# Side-chain edits in a minibinder against an anti-sigma factor antagonist

The target is an anti-sigma factor antagonist from the Bacteroidota/Chlorobiota group.

Target sequence: MEINKKLREGITVIELSGRCEIQDYDNLNEHLNLIVESGEKELILDLSSLHFINSAGLRALIVTVQKMSGAGGRVVFCCVNETIEKLFSITGYAPILQRFDSIEAASAHLKS

Starting binder sequence: HPAADHVARRFAAALALLQDQTKKGQYKSRFEGLQREFNGTDSPARKEKIVYKMNILYDFLAPELQ

Backbone model:
């Protein structure tokens, strides 16, 4: 799995690409923890190129949303495919995971 | 389907130990939904995708027992 950090209009974007498997967890968790510890208040998780995620990776995303929310920040997702949407639904976390169809919509929401 | 039978047995055992009755009902309902999807298709590929989701749900249930 590839993890790319970039800025979009002053907002941090973490782009996840490929497959999140057991060996990808430590790297993913490290990137996410650095964002939380940096004190950033807004984060976009771009899942447009993410094709598979295991339980550990999925939990790392959810925990990051919870930690950011507890610190007064906002995390949104964009471009979530049907498979990953189903995982949000069956784990019961869909109501607290804010999602947009595009990075443009996610960015616009966070700037409003 | 051995993988589906395996996760179903592990899920049922874990669910029986869960004390939170609200969470118990939620996990039960979600797994039963996946079982209906599994039984509603003859496609081996679709069955494998459903088993994957069943295992995800189990992995979220198991930590609740502590």
């Amino acid at each position: 799995m590839e993890i790319n950090k970039k800025l979009r209009e002053g907002i941090t974007v973490i782009e996840l690409s490929g497959r999140c498997e057991i060996q990808d967890y430590d790297n993913l968790n490290e990137h996410l923890n650095l964002i939380v510890e940096s004190g950033e208040k807004e984060l976009i998780l771009d899942l447009s190129s993410l094709h598979f995620i295991n339980s550990a990776g999925l939990r790392a995303l959810i925990v990051t949303v919870q930690k950011m929310s507890g610190a007064g920040g906002r995390v949104v997702f964009c471009c979530v495919n049907e498979t990953i949407e189903k995982l949000f639904s069956i784990t019961g976390y869909a109501p607290i995971l804010q999602r947009f169809d595009s990075i443009e919509a996610a960015s616009a929401h966070l700037k409003s | 389907h051995p993988a589906a039978d395996h996760v179903a047995r592990r899920f049922a055992a874990a669910l029986a130990l869960l004390q939170d009755q609200t969470k118990k009902g939620q996990y039960k309902s979600r797994f039963e939904g996946l079982q209906r999807e599994f039984n509603g298709t003859d496609s081996p590929a679709r069955k494998e995708k459903i088993v994957y989701k069943m295992n995800i749900l189990y992995d979220f249930l198991a930590p609740e027992l502590q």

Every structure and outcome here reflects a computational prediction of the interface, and none is a laboratory measurement.

## 1. F to Y at position 60

Predicted affinity for the target falls after the edit of F to Y at position 60. In the starting design, F60 on the binder's third helix rests against the target's L58, R59, I62, T91 and Y93. A hydroxyl may be costly to bury in this largely nonpolar patch, but the variant cannot be placed reliably on the target, so its contacts are unknown. The starting design remains the current lead.

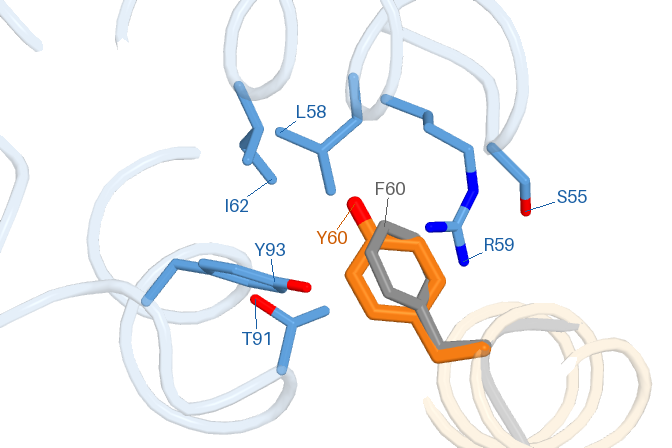
F to Y at position 60, overlaid on the earlier pose, with the old side chain gray, the new one orange and target residues, including L58, I62 and Y93, blue. Throughout, dashed lines are the polar contacts of just the one model drawn; the discussion ignores those that don't recur across predictions.

## 2. A to M at position 62

In this binder, A to M at position 62 reduces predicted binding. The alanine, on the third helix, has no lasting contact with the target, and the variant's placement is uncertain, so contacts do not explain the decline. The edit is dropped.

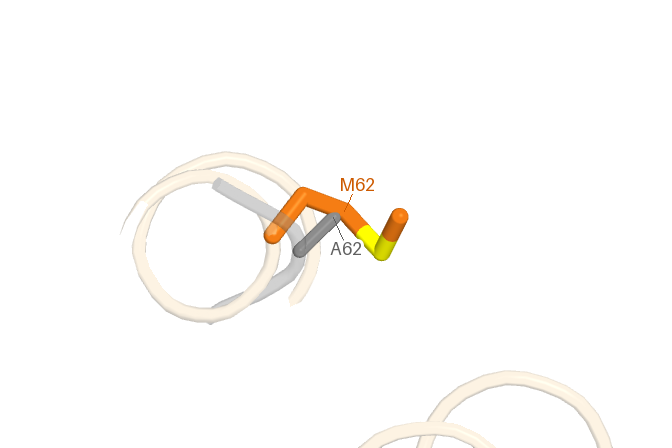
A to M at position 62, overlaid on the earlier pose, with no target residue near enough to draw.

## 3. K to N at position 53

By the model's reckoning, the variant with K to N at position 53 is a far stronger binder than the current lead. The lysine, on the third helix, lies against the target's K86 and I90, whereas asparagine meets only I90. Elsewhere, binder R30 gains a hydrogen bond to the backbone of target T91, and binder I56 reaches I90. Removing a positive charge beside K86 plausibly relieves repulsion. The edit is carried forward.

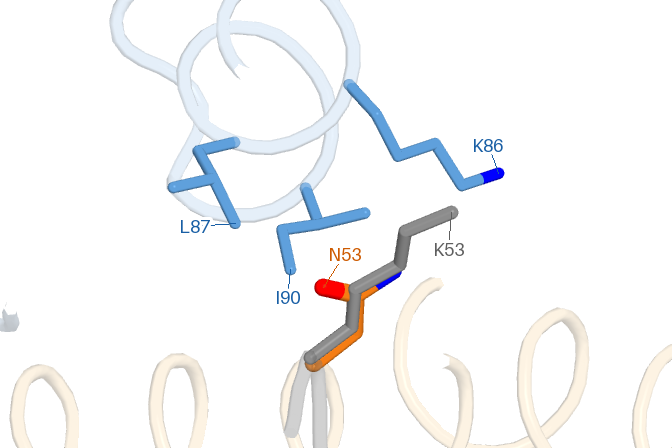
K to N at position 53, with target K86, L87 and I90.

## 4. P to A at position 63

With P to A at position 63, the binder's hold on the target is expected to tighten. Both residues only graze target R59, and binder I56 loses its contact with target I90, so the contacts offer no clear reason. Alanine may simply suit the third helix better than proline, which lacks a backbone amide hydrogen. A63 joins N53 in the current lead.

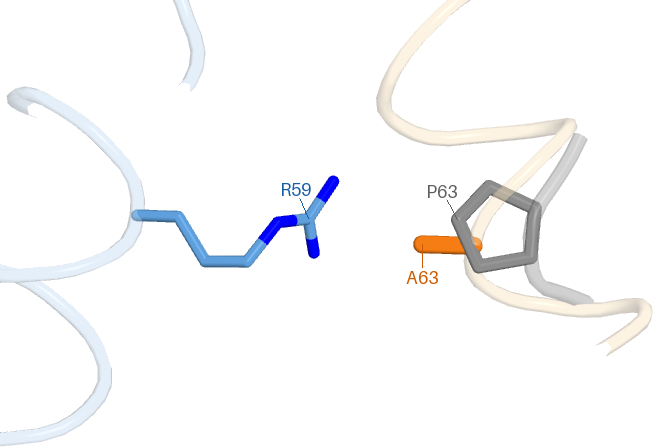
P to A at position 63, with target R59.

## 5. E to A at position 37

As modelled, E to A at position 37 leaves the binder far less adherent to the target. E37, on the binder's second helix, forms a salt bridge with target K86, while the short, uncharged alanine makes no stable contact. Binder L34 also parts from target I90, suggesting that the charge pair helps seat this helix. E37 is retained.

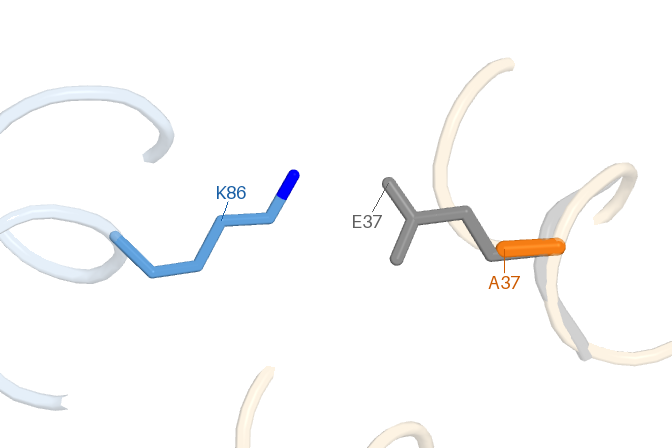
E to A at position 37, with target K86.

## 6. N to V at position 53

For the variant with N to V at position 53, the prediction is better binding. Asparagine touches only target I90, whereas valine also meets K86 and L87. Binder Y52 and L57 gain contacts with target T83 and I90 respectively, although binder R30 loses its hydrogen bond to target T91. A nonpolar side chain probably better matches this hydrocarbon-rich surface. V53 enters the current lead.

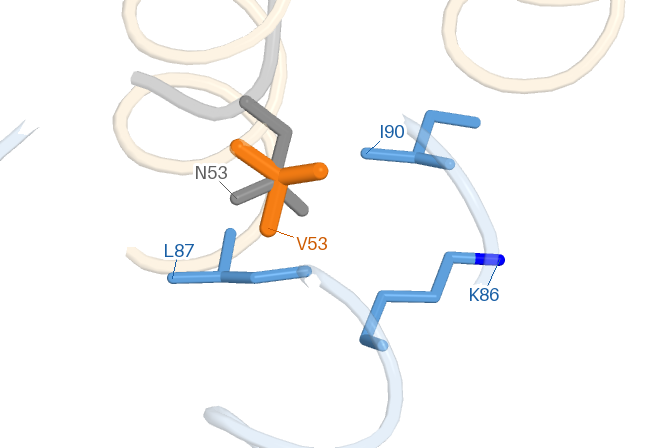
N to V at position 53, with target K86, L87 and I90.

## 7. F to S at position 60

Computed affinity drops sharply after F to S at position 60. The small, polar serine keeps none of the ring's contacts with target L58, R59, I62, T91 and Y93, presumably leaving that patch uncovered. A new hydrogen bond from binder R30 to the backbone of target I90 does not compensate, and F60 stays.

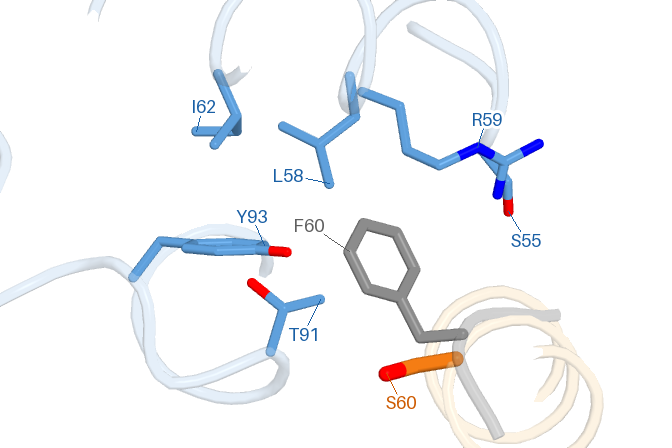
F to S at position 60, with target L58, R59, I62, T91 and Y93.

## 8. L to F at position 34 and V to I at position 53

Together, L to F at position 34 and V to I at position 53 greatly reduce predicted binding. Each position keeps its target partners: I90 for position 34 on the second helix, and K86, L87 and I90 for position 53. However, binder K49 loses a hydrogen bond to target T83 and binder F60 loses target Y93, while binder R30 and I56 gain interactions with I90.

The added bulk may shift the binder on the target, but the effect cannot be assigned to either edit alone. Neither is kept.

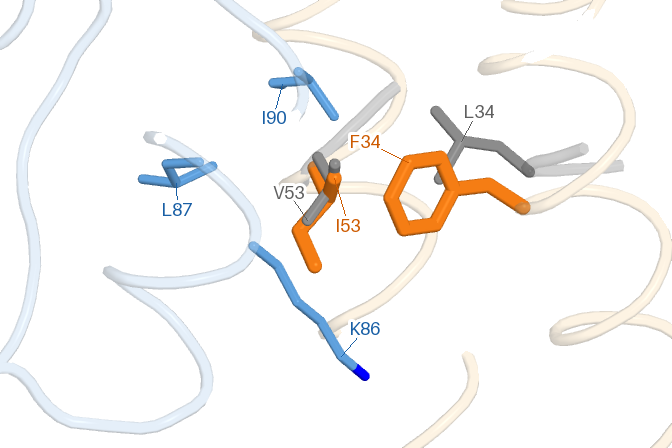
L to F at position 34 and V to I at position 53, with target K86, L87 and I90.

## 9. I to F at position 56

The model rates the variant with I to F at position 56 a weaker binder than the current lead. Isoleucine, on the third helix, sits against target N54, S55 and L87, and phenylalanine adds L58, I90 and T91. New polar interactions also appear, including a salt bridge from binder E64 to target R59.

Yet binder D59 loses its hydrogen bond and packing with target S55, and binder F60 loses L58. The ring seems to gain contacts at its neighbours' expense, and the edit is discarded.

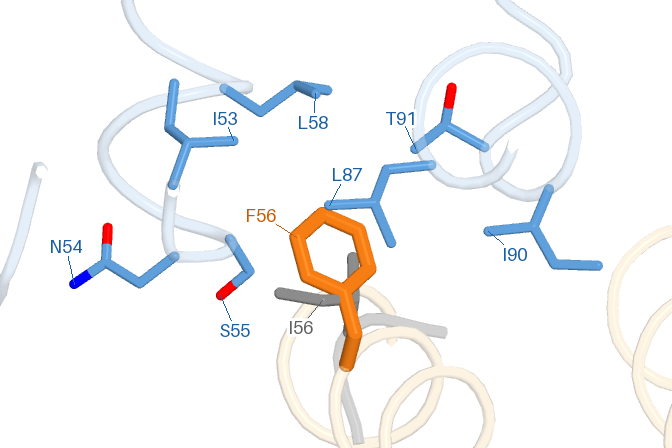
I to F at position 56, with target N54, S55, L58, L87, I90 and T91.

## 10. A to G at position 63

With A to G at position 63, the binder's hold is expected to stay about the same. Alanine merely brushes target R59 and glycine makes no persistent contact, so the methyl group appears to contribute little. The current lead keeps A63.

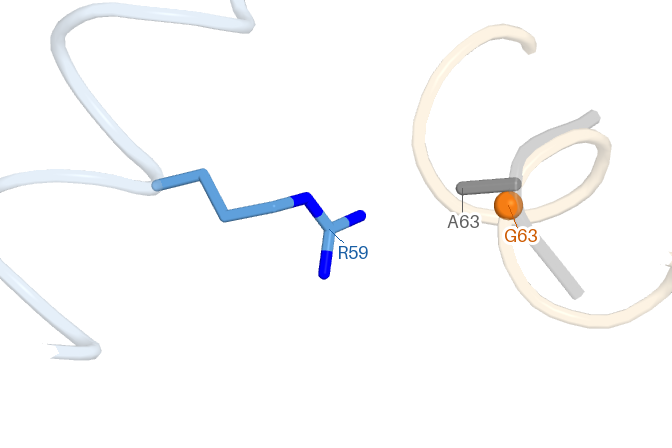
A to G at position 63, with target R59.

## 11. F to Y at position 60, with V53 and A63

Applied to the current lead, F to Y at position 60 renders the modelled association far weaker. Tyrosine still meets target L58, R59 and T91 but gives up I62 and Y93. Binder K49 loses its hydrogen bond to target T83, while binder R30 gains one to the backbone of target I90. The result agrees with trial 1 and suggests that the patch accommodates a hydroxyl poorly. F60 is retained.

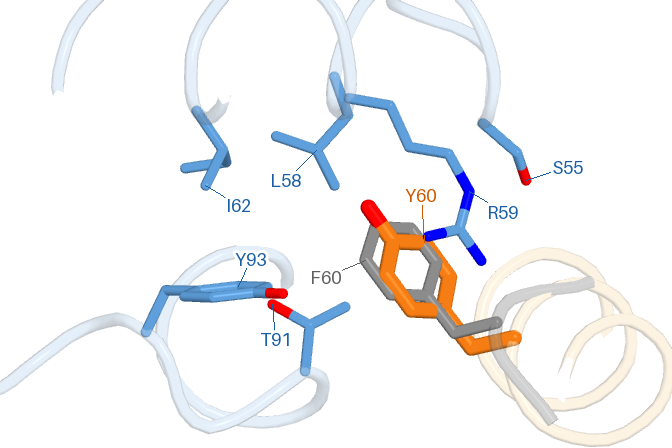
F to Y at position 60, with target L58, R59, I62, T91 and Y93.

## 12. I to L at position 56

For I to L at position 56, the prediction is poorer binding. Leucine keeps target S55 and L87 but exchanges N54 for L58. Because these side chains are isomers, shape is the likely cause: isoleucine branches next to the backbone, which neither leucine nor phenylalanine does. I56 stays.

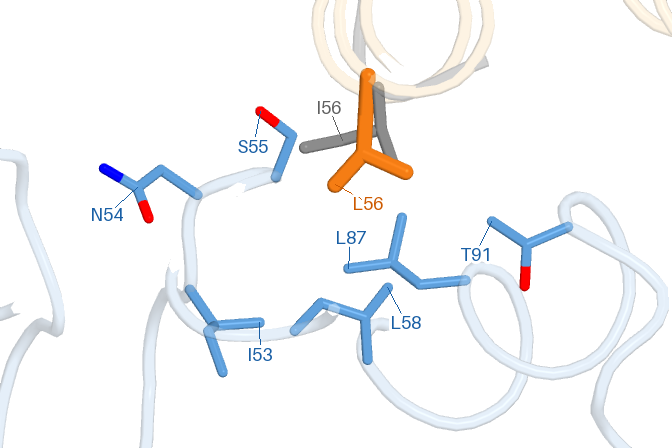
I to L at position 56, with target N54, S55, L58 and L87.

## 13. G to A at position 25 and V to Y at position 53

Predicted affinity improves after G to A at position 25 and V to Y at position 53. Position 25, on the second helix, has no consistent target contact before or after. Tyrosine meets target K86, L87 and I90 just as valine does, and binder Y52 loses target T83.

These contacts do not account for the gain. Alanine may stabilize the helix, and the ring may cover the same residues more fully, but the trial cannot separate the effects. Both edits are carried forward.

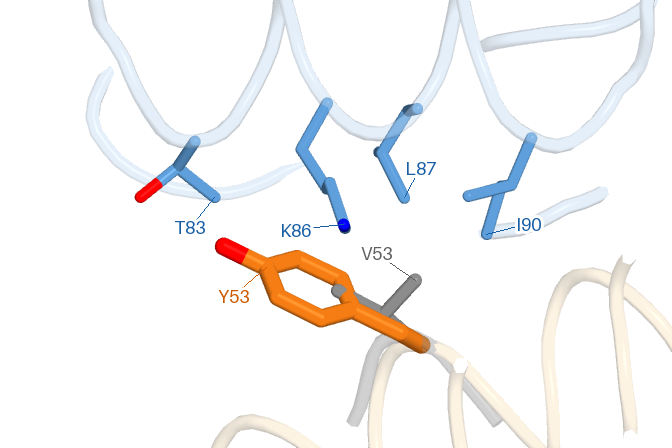
V to Y at position 53, with target T83, K86, L87 and I90.

## 14. E to V at position 37

In this binder, E to V at position 37 reduces computed binding. The salt bridge to target K86 disappears, and valine establishes no contact in its place. Taken with the alanine result, this suggests that the position needs glutamate's charge and reach. The edit is dropped.

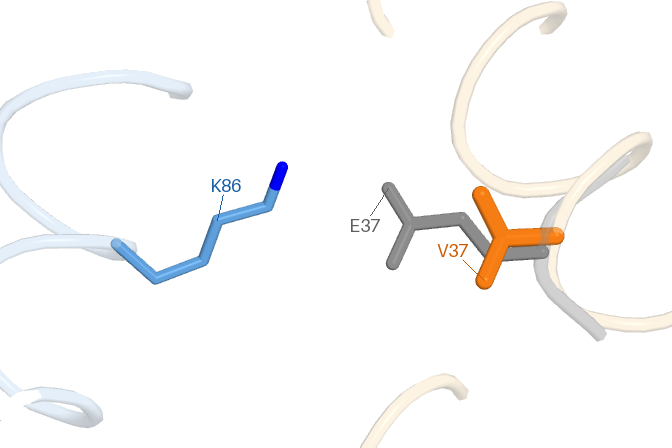
E to V at position 37, with target K86.

## 15. Y to L at position 53

By the model's estimate, Y to L at position 53 gives a weaker binder than the current lead. Both side chains touch target K86, L87 and I90, so the partners alone do not distinguish them. A broad, flat ring may fit this surface better than a branched chain. Y53 is retained.

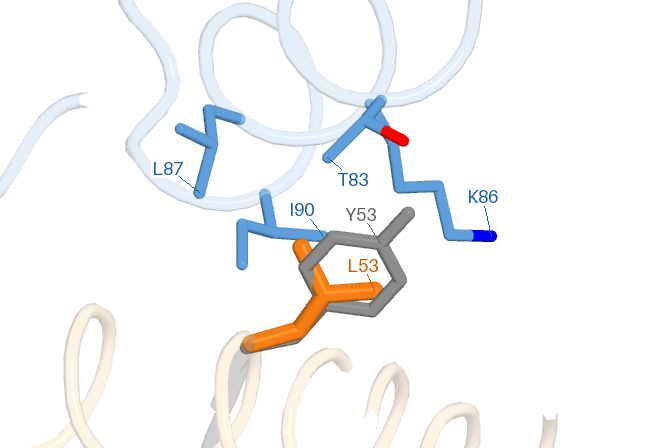
Y to L at position 53, with target T83, K86, L87 and I90.

## 16. F to L at position 60

With F to L at position 60, the binder's hold is expected to loosen markedly. Leucine keeps target R59 and T91 but loses L58, I62 and Y93. Binder R30 and L57 also lose their packing against target I90, and binder Y52 leaves target L87, although binder Y53 gains a hydrogen bond to the backbone of target T83. Hydrophobicity without the ring's reach appears insufficient, and F60 stays.

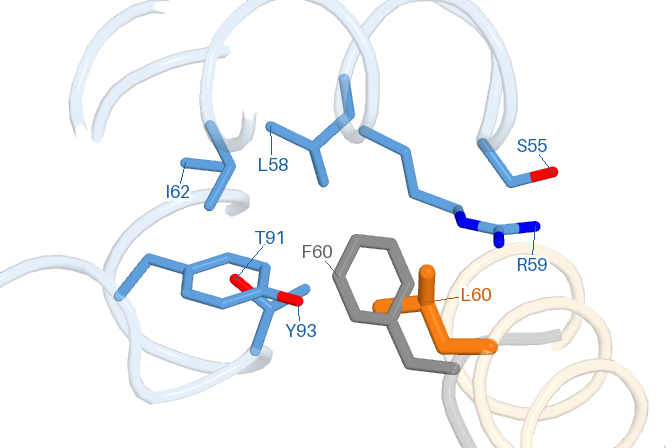
F to L at position 60, with target L58, R59, I62, T91 and Y93.

## 17. Y to Q at position 53

In the prediction, Y to Q at position 53 makes the binder less adherent. Glutamine retains target K86 and I90 but not L87. Binder K49 loses its hydrogen bond to target T83, and binder L57 no longer reaches I90. Like asparagine, this polar side chain probably covers the nonpolar surface less well. The edit is not kept.

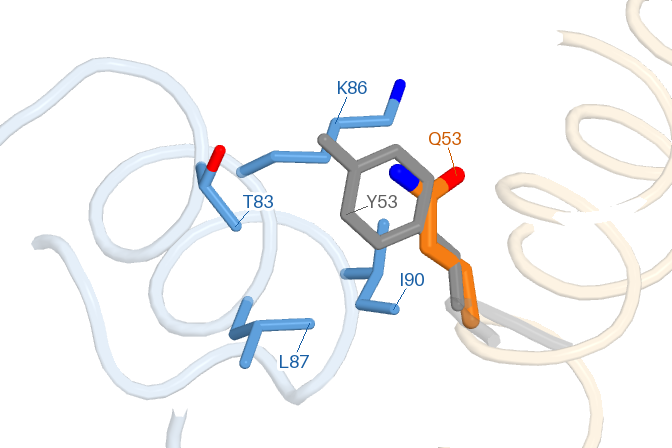
Y to Q at position 53, with target T83, K86, L87 and I90.

## The final design and the target's preferences

The best design is that of trial 13, which is predicted to bind far better than the start. Its net edits are G to A at position 25, K to Y at position 53 and P to A at position 63.

Final binder sequence: HPAADHVARRFAAALALLQDQTKKAQYKSRFEGLQREFNGTDSPARKEKIVYYMNILYDFLAAELQ

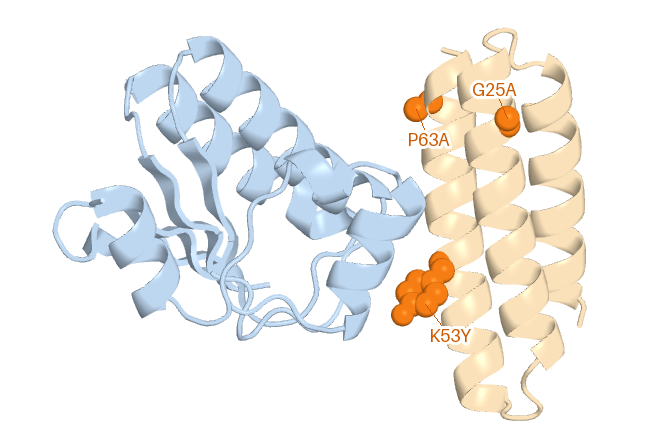
The final complex, with the target pale blue, the binder pale orange and the side chains that differ from the start as orange spheres.

The predictions favor an interface carried by the binder's third helix and supported by its second. Position 60 calls for phenylalanine against the target patch around L58, I62 and Y93, and position 56 prefers isoleucine to leucine or phenylalanine. Near target K86, they favor glutamate at position 37 and an uncharged side chain with ample nonpolar surface at position 53, where tyrosine outperforms leucine and glutamine.

Binder R30, L34 and L57 surround target I90, while binder K49, Y52 and D59 form hydrogen bonds to the target's T83, I53 backbone and S55 respectively. None of these is edited alone, so their individual importance is untested.

The predictions disfavor lysine at position 53, proline at position 63, methionine at position 62, loss of the salt bridge, joint enlargement of positions 34 and 53, and a smaller or hydroxyl-bearing residue at position 60. They appear to reward side chains that fit their own patch while leaving neighbouring interactions intact.